Designing a minibinder against a 4VR domain protein

A phenylalanine, set among leucines on a helical surface, is the landmark of this binding site. It belongs to the target, a 4-vinyl reductase (4VR) domain-containing protein from Candidatus Schekmanbacteria.

Target sequence: MTEKIQEDLPLKYMKETGRENFEDFCLDATRAIFAHVYYTWKTLKSALGPKEALEVYWKVWEGLAEVSFAQAKQVLGINEVKDIPTLGKIFQFCWLAYPCIYNIQEESPDSHVGIIDFCPNPAYGPTDNHLDRLDYYKQEAELSRKFVWKLVDLAGMTGKVDADQDLFLCRDGCTDVCRVFVRKKKEA

The starting binder, with three helices: RKRFSLKDLTFEDLEELMSKDPEEAFDMIYEMMQEAVEEGEDPPVVSSKISVLINFIFFRIRR

In silico complex, binder last:
């Protein structure tokens, strides 16, 4: 047997297991992932307390940013990120892979603005403890800004751009969207 | 070029989509997402399908 069989394995086995509805498969898989994420956070917080749990959980997200950045470069054929439009494509990949419904609102040599109309975090939360979900969502909002800053750092553009997330679906006073941006810094 | 609809996507369509260049496949996935949103498809359904498609691109590029 060859390595080709491993490359096709997930798709082949999904077809062979008799899953008749691709949509149901996608929903089940996504719900399982986000249930796992939520219960991991809950367990870390119980074991370590909220401050230390957040530090550990950021290490997980930091690692995911590194992996997602590398994957985006590989999929998109990017060797180096030399400008804002290229970083914007990496943003597009990373948020779609999460997965968010990510729409580009602005795209120019000096600006990228992404609008997120849907985030799975609030949609797929577990049903067994609604009060802990608010704490979880506040933590996720804080981490999403760090994720933006980490991608900018991985691109080598720290200090060259202004980048952040400034609208949040899941924070107090939530808007209807999340918004991420990268803009060229003005020189003095 | 074969058009793919996110609403009616089958496992056979997935196999054909995954036979394309990774960058081309990604662009097609984004277009399918945009069309699905414009047609009013349910956001959790759209999101879930995009997640699976992106992960299949990742598995395919391990050579």
């Amino acid at each position: 047997m060859t390595e080709k069989i491993q490359e096709d394995l997930p798709l082949k086995y999904m077809k062979e297991t008799g899953r008749e509805n691709f949509e149901d498969f996608c929903l089940d898989a996504t719900r399982a992932i986000f249930a796992h994420v939520y219960y991991t956070w809950k367990t870390l917080k119980s074991a370590l307390g909220p401050k230390e749990a957040l530090e550990v959980y950021w290490k997980v997200w930091e690692g995911l940013a590194e992996v997602s950045f590398a994957q985006a470069k590989q999929v998109l054929g990017i060797n180096e990120v030399k400008d804002i439009p290229t970083l914007g494509k990496i943003f597009q990949f990373c948020w779609l892979a999460y997965p968010c419904i990510y729409n580009i609102q602005e795209e120019s040599p000096d600006s990228h603005v992404g609008i997120i109309d849907f985030c799975p975090n609030p949609a797929y939360g577990p049903t067994d403890n609604h009060l802990d979900r608010l704490d979880y969502y506040k933590q996720e909002a804080e981490l999403s800004r760090k994720f933006v800053w980490k991608l900018v750092d991985l691109a080598g553009m720290t200090g060259k751009v202004d980048a952040d997330q400034d609208l949040f679906l899941c924070r107090d006073g939530c808007t209807d969207v999340c918004r991420v941006f990268v803009r060229k810094k003005k020189e003095a | 070029r074969k058009r793919f609809s996110l609403k009616d996507l089958t496992f056979e369509d997935l196999e054909e989509l995954m036979s394309k260049d990774p960058e081309e496949a990604f662009d097609m996935i984004y277009e399918m997402m945009q069309e699905a949103v414009e047609e009013g498809e349910d956001p959790p359904v759209v999101s879930s399908k995009i997640s699976v498609l992106i992960n299949f691109i990742f598995f395919r590029i391990r050579r």

All structures and binding outcomes here are predictions, with no experimental measurements behind them. Every mutation is made in the binder, on the current lead, meaning the best design so far.

Trial 1. Q: What does phenylalanine 59 to asparagine do in helix 3? A: Predicted affinity increases, and this becomes the current lead. The ring only grazes target Glu7, and asparagine has no lasting contact. Replacing a largely unused hydrophobic group may help, as may a new contact elsewhere between binder Tyr30 and target Asn103.

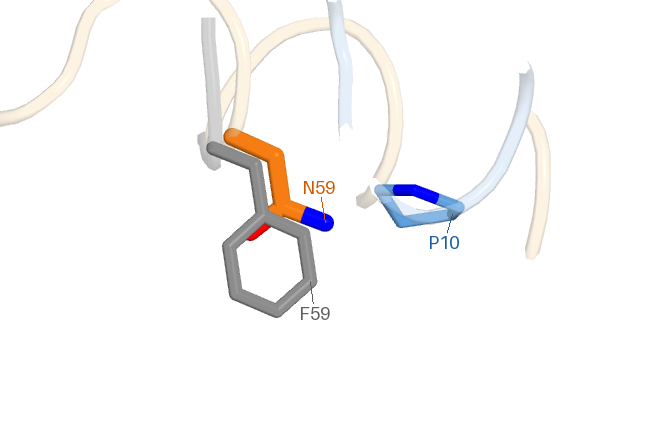
Phenylalanine 59 to asparagine, with the old side chain gray, the new one orange and target Pro10 blue. Only one of the repeated predictions is pictured each time, with dashes for its possible hydrogen bonds; the discussion ignores those that don't recur across predictions.

Trial 2. Q: What follows from glutamate 15 to methionine with phenylalanine 26 to isoleucine? A: The pair underperforms in silico and is dropped. From helix 2, binder Phe26 reaches target Leu76, Lys89, Gln92, Phe93 and Leu96, whereas isoleucine meets only Val75 and Phe93. Position 15 hardly engages the target, so poorer filling of this mostly hydrophobic patch is the likelier cause.

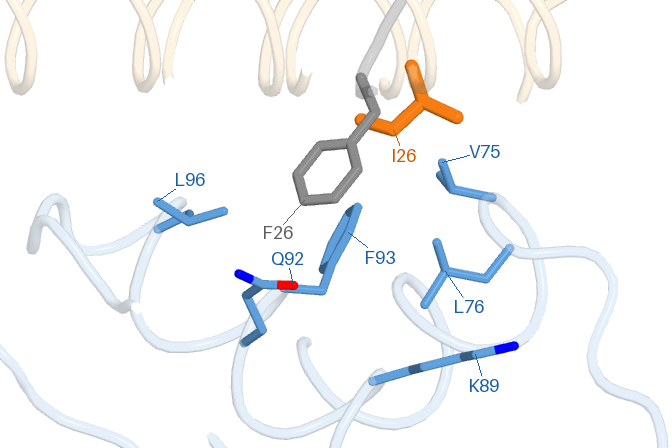
Phenylalanine 26 to isoleucine, among target Val75, Leu76, Lys89, Gln92, Phe93 and Leu96.

Trial 3. Q: How does phenylalanine 11 to arginine fare in helix 1? A: Predicted affinity is about the same, and the current lead stays. Packing on target Leu11 and Met14 gives way to packing on Lys15, where arginine's long carbon stem may compensate.

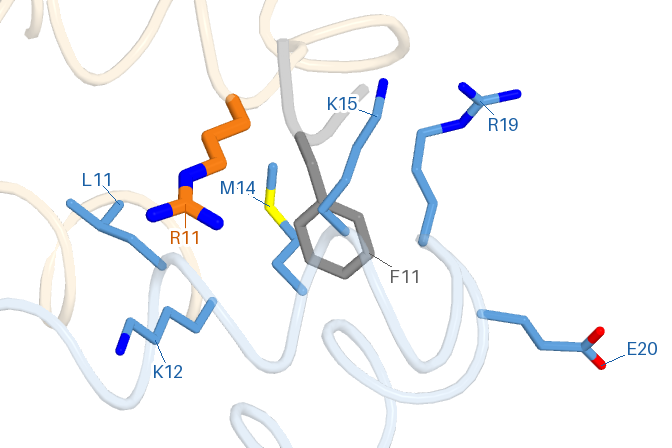
Phenylalanine 11 to arginine, near target Leu11, Met14 and Lys15.

Trial 4. Q: What about leucine 9 to lysine, in the opening loop? A: The modelled interaction gets weaker, so leucine stays. Neither residue holds a target contact, leaving no direct explanation. The effect may be indirect, since binder Leu14 leaves target Leu11 and binder Tyr30 leaves target Asn103.

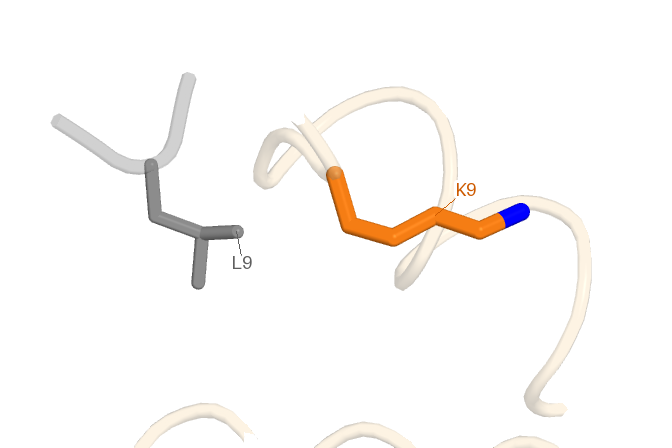
Leucine 9 to lysine, with the old binder laid onto the new pose.

Trial 5. Q: What happens with leucine 14 to tryptophan, in helix 1? A: Predicted binding is essentially unchanged, and the mutation is not kept. The larger ring retains target Leu11 and adds Met14, but the extra hydrophobic contact brings no evident gain.

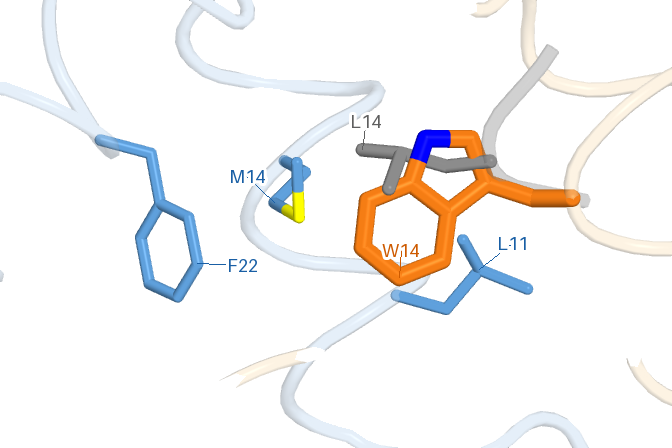
Leucine 14 to tryptophan, beside target Leu11, Met14 and Phe22.

Trial 6. Q: And methionine 33 to leucine, in helix 2? A: Predicted affinity decreases, so methionine remains. Both rest on target Ile101, but binder Val37 loses its contact there, and binder Tyr30 loses target Asn103 and a hydrogen bond to the target's Ile104 backbone. Branched leucine may fit this strand less easily than flexible methionine.

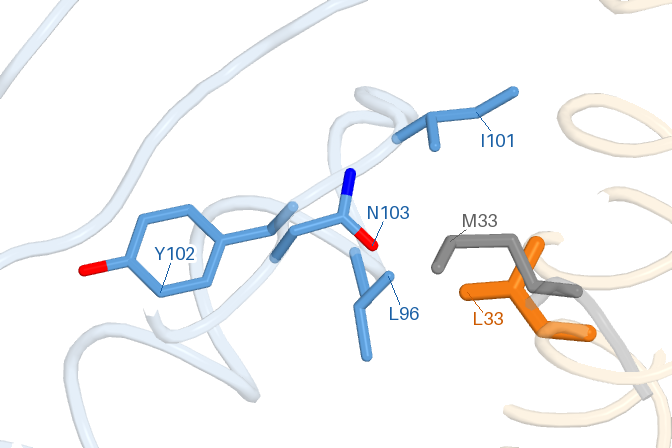
Methionine 33 to leucine, with target Leu96, Ile101, Tyr102 and Asn103.

Trial 7. Q: What comes of combining aspartate 27 to glutamine, proline 43 to tyrosine, valine 45 to arginine and isoleucine 54 to valine? A: The set performs about equally in silico and is left behind. Binder Tyr43 adds target Ile101 and Asp117, and binder Arg45 forms a salt bridge with target Glu23. Meanwhile, position 27 gives up its salt bridge to target Lys89, and the shorter valine at 54 misses target Leu96. Gains and losses may cancel.

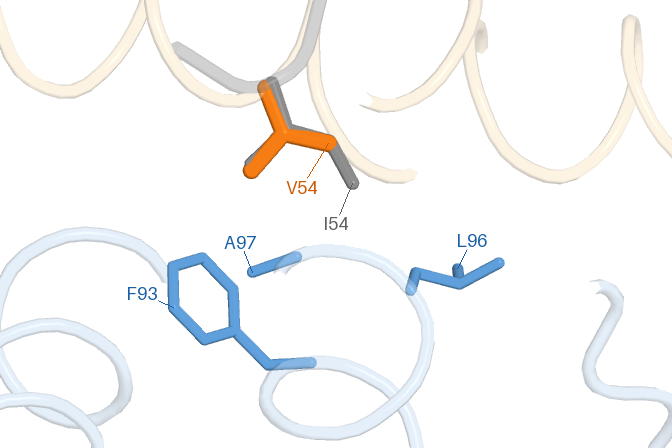
Isoleucine 54 to valine, by target Phe93, Leu96 and Ala97.

Trial 8. Q: What does reversing a charge, glutamate 15 to arginine, do? A: Predicted affinity holds level, and glutamate stays. It only brushes target Leu11, and arginine finds no stable partner, suggesting that charge matters little here.

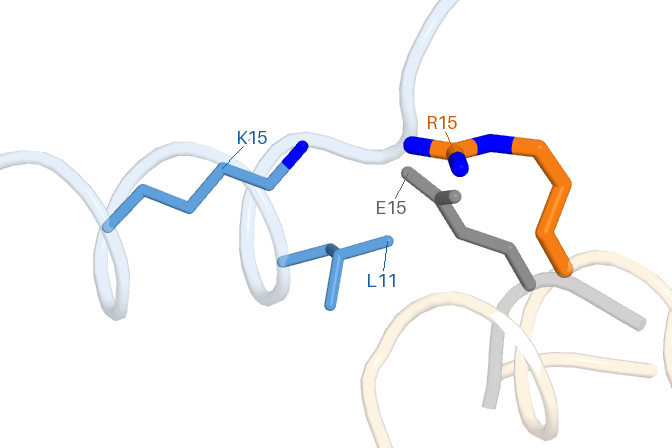
Glutamate 15 to arginine, near target Leu11 and Lys15.

Trial 9. Q: How about glutamate 23 to lysine, in helix 2? A: The modelled interaction is much the same, so the current lead stands. Both residues lie against target Leu76 and make a backbone-to-backbone hydrogen bond with target Val75, which needs no particular side-chain charge.

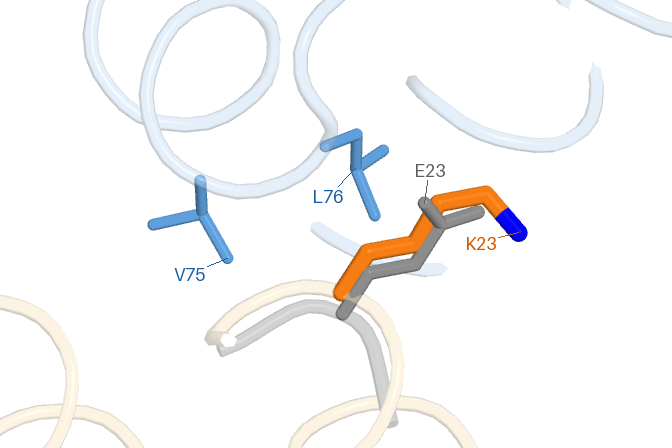
Glutamate 23 to lysine, beside target Val75 and Leu76.

Trial 10. Q: What results from leucine 14 to glutamine, phenylalanine 26 to tryptophan, proline 44 to phenylalanine and asparagine 59 to valine? A: The combination is predicted to weaken binding and is discarded. Binder Phe44 gains target Pro120 and Tyr124, binder Gln14 gains target Phe22, and position 59 stays free. However, tryptophan loses target Lys89 and Gln92, while the binder's Asp27 salt bridge and Tyr30 bond to target Ile104 disappear. The bulkier ring may displace helix 2, though no mutation is isolated.

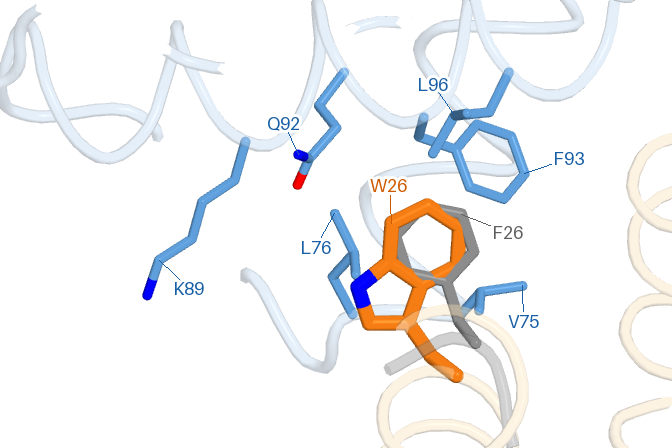
Phenylalanine 26 to tryptophan, among target Leu76, Lys89, Gln92, Phe93 and Leu96.

Trial 11. Q: What does proline 44 to arginine do, near the start of helix 3? A: It outperforms the current lead in silico and is carried forward. Arginine keeps target Phe118, adds packing on Ala123 and Tyr124, and hydrogen-bonds to that tyrosine through its own backbone. Longer reach and a backbone NH, which proline lacks, may outweigh the nearby like charge of target Arg31.

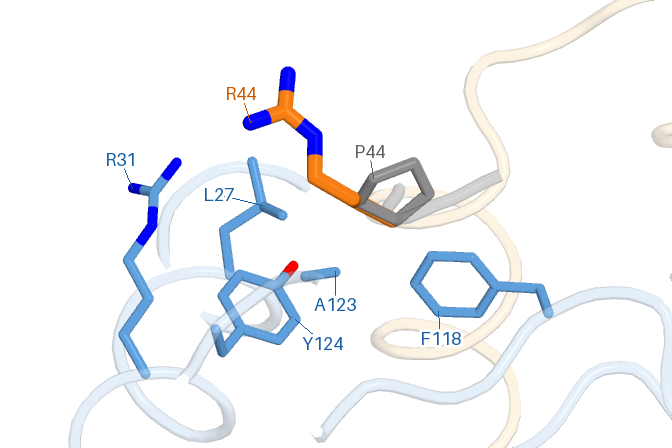
Proline 44 to arginine, with target Arg31, Phe118, Ala123 and Tyr124.

Trial 12. Q: How does helix 3 respond to serine 48 to alanine, lysine 49 to methionine, phenylalanine 56 to leucine and isoleucine 61 to valine? A: The modelled interaction gets stronger, and all four are kept. Methionine gives up a salt bridge to target Glu23 but still packs on Phe22, Glu23 and Cys26, adding Arg19. Alanine keeps target Cys26 while losing Leu27 and a hydrogen bond to Thr30. Leucine trades target Phe22 for Asp8, and valine adds target Gln74. Nonpolar side chains may suit the cysteine's surroundings, but credit belongs to the set.

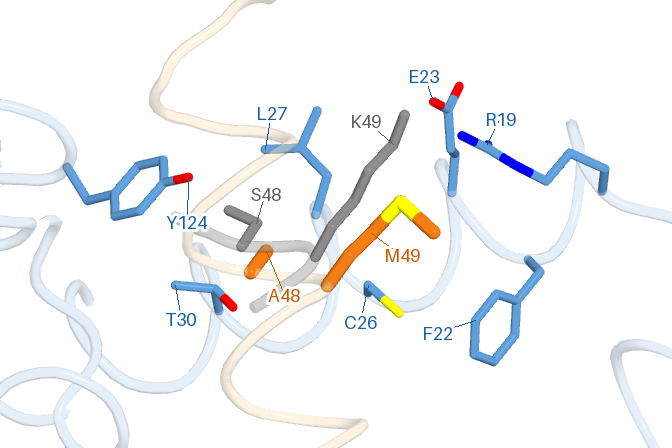
Lysine 49 to methionine and serine 48 to alanine, by target Arg19, Phe22, Glu23, Cys26 and Thr30.

Trial 13. Q: What of valine 37 to glutamine with valine 52 to threonine? A: Predicted affinity increases, and both join the current lead. In helix 2, glutamine exchanges packing on target Ile101 for hydrogen bonds to Asn103 and Asp117. Threonine, shaped like valine, keeps target Phe22 and Cys26 and adds Pro10. Pairing an amide with polar strand residues plausibly helps, although neither mutation is tested alone.

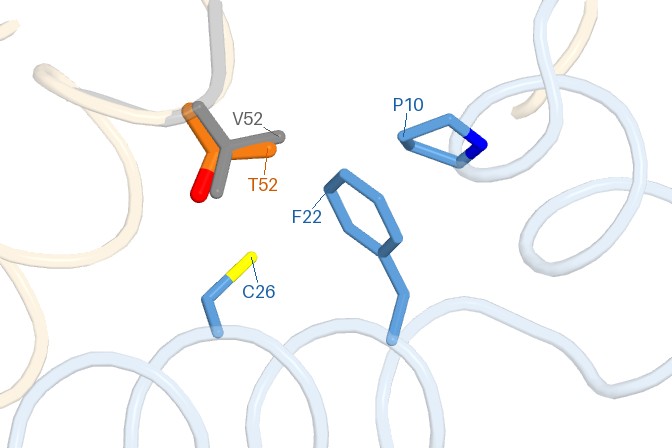
Valine 52 to threonine, beside target Pro10, Phe22 and Cys26.

Trial 14. Q: How do leucine 9 to phenylalanine, tyrosine 30 to aspartate, serine 47 to threonine and phenylalanine 58 to threonine fare together? A: They underperform in silico and are dropped. Binder Phe9 settles on target Met14, and binder Thr47 adds contacts, including a hydrogen bond to target Tyr124. Aspartate bonds to target Gln92 but misses the Ile104 backbone, and binder Thr58 loses target Gln74. Removing the rings at 30 and 58 may cost more than the additions supply.

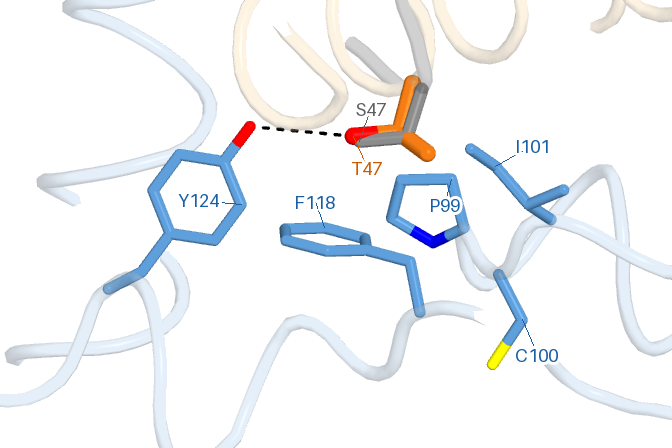
Serine 47 to threonine, among target Pro99, Cys100, Ile101, Phe118 and Tyr124.

Trial 15. Q: What follows from threonine 10 to tyrosine with methionine 49 to aspartate? A: Predicted affinity decreases sharply, and neither is kept. The binder cannot be placed reliably, so its new contacts are unknown. Threonine only skims target Met14, whereas methionine lies against target Arg19, Phe22, Glu23 and Cys26. A short acid there may both lose packing and repel the glutamate, though tyrosine could contribute.

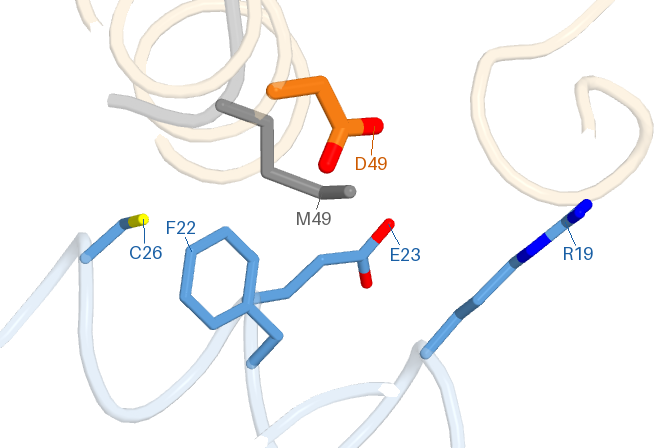
Methionine 49 to aspartate, with target Arg19, Phe22, Glu23 and Cys26.

Trial 16. Q: What does arginine 60 to lysine do, late in helix 3? A: Modelled binding hardly moves, and arginine stays. Its salt bridge to target Asp8 vanishes with lysine, so that pairing probably contributes little.

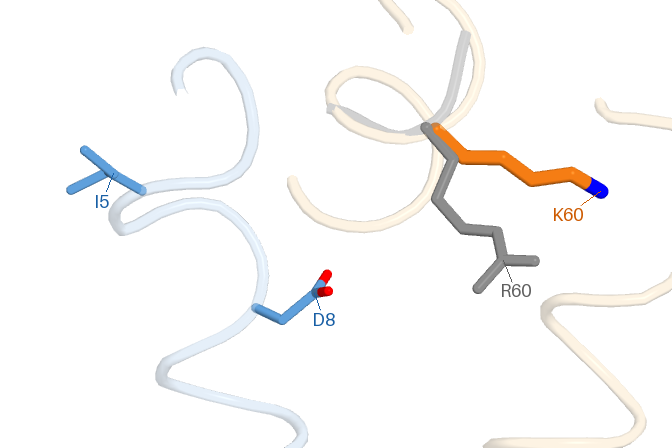
Arginine 60 to lysine, near target Ile5 and Asp8.

Trial 17. Q: And tyrosine 30 to glutamine, in helix 2? A: It is predicted to weaken binding greatly, so tyrosine remains. Glutamine still packs on target Gln92 and even hydrogen-bonds to it, but the bond to the target's Ile104 backbone is gone, as with aspartate. Tyrosine's rigid ring probably holds its hydroxyl where these shorter side chains cannot reach.

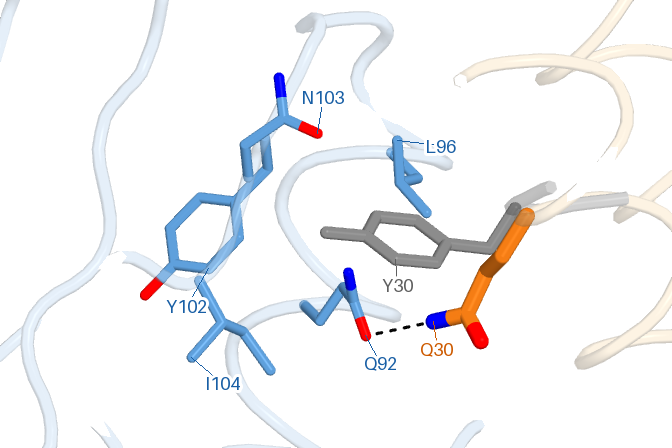
Tyrosine 30 to glutamine, with target Gln92, Leu96, Asn103 and Ile104.

Trial 18. Q: What happens with phenylalanine 26 to valine and serine 47 to isoleucine? A: The modelled interaction gets far weaker, and the pair is discarded. Valine retains only target Leu76 and Phe93. Isoleucine adds target Ile101, Pro120 and Tyr124, yet the binder's Asp27 salt bridge and Tyr30 bond to target Ile104 are lost. Too little bulk at 26, too much at 47, or both may be responsible.

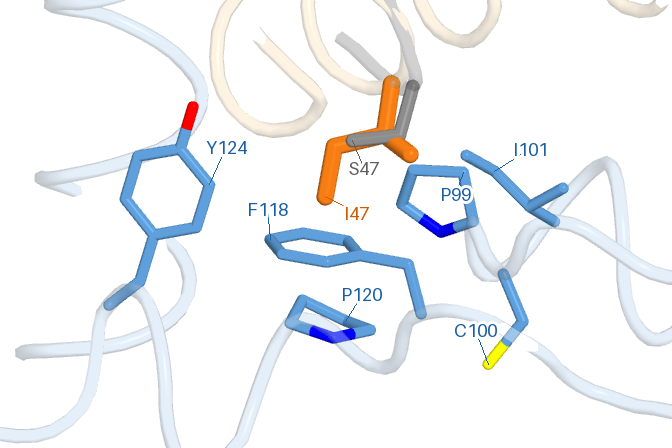
Serine 47 to isoleucine, among target Pro99, Ile101, Phe118, Pro120 and Tyr124.

The best design is the one from trial 13, which also carries the mutations of trials 1, 11 and 12. It far outperforms the start in silico, and its interface is confidently predicted.

Final sequence: RKRFSLKDLTFEDLEELMSKDPEEAFDMIYEMMQEAQEEGEDPRVVSAMISTLINLIFNRVRR

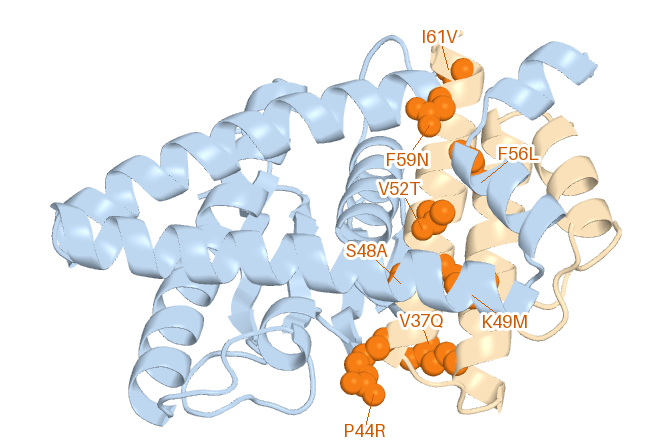
The final complex, with the target pale blue, the binder pale orange and side chains that differ from the start as orange spheres.

What does this target want from a binder? On helix 2, the predictions favor Tyr30 reaching the target's Ile104 backbone and flexible Met33 on target Ile101. Evidence from combined mutations also favors binder Phe26 in the patch around target Phe93, and binder Gln37 beside target Asn103 and Asp117.

On helix 3, they favor arginine over proline at 44, against target Phe118 and Tyr124, and asparagine over phenylalanine at the unengaged position 59. Binder Ala48, Met49 and Thr52, each adopted within a set, supply uncharged packing around target Cys26.

The predictions argue against shorter polar residues at binder position 30, leucine at 33 and lysine at 9. Less certainly, they disfavor resizing 26, enlarging 47 or placing an acid at 49. Added contacts alone are a poor guide to predicted affinity, especially when the binder's Tyr30 hydrogen bond is lost along the way.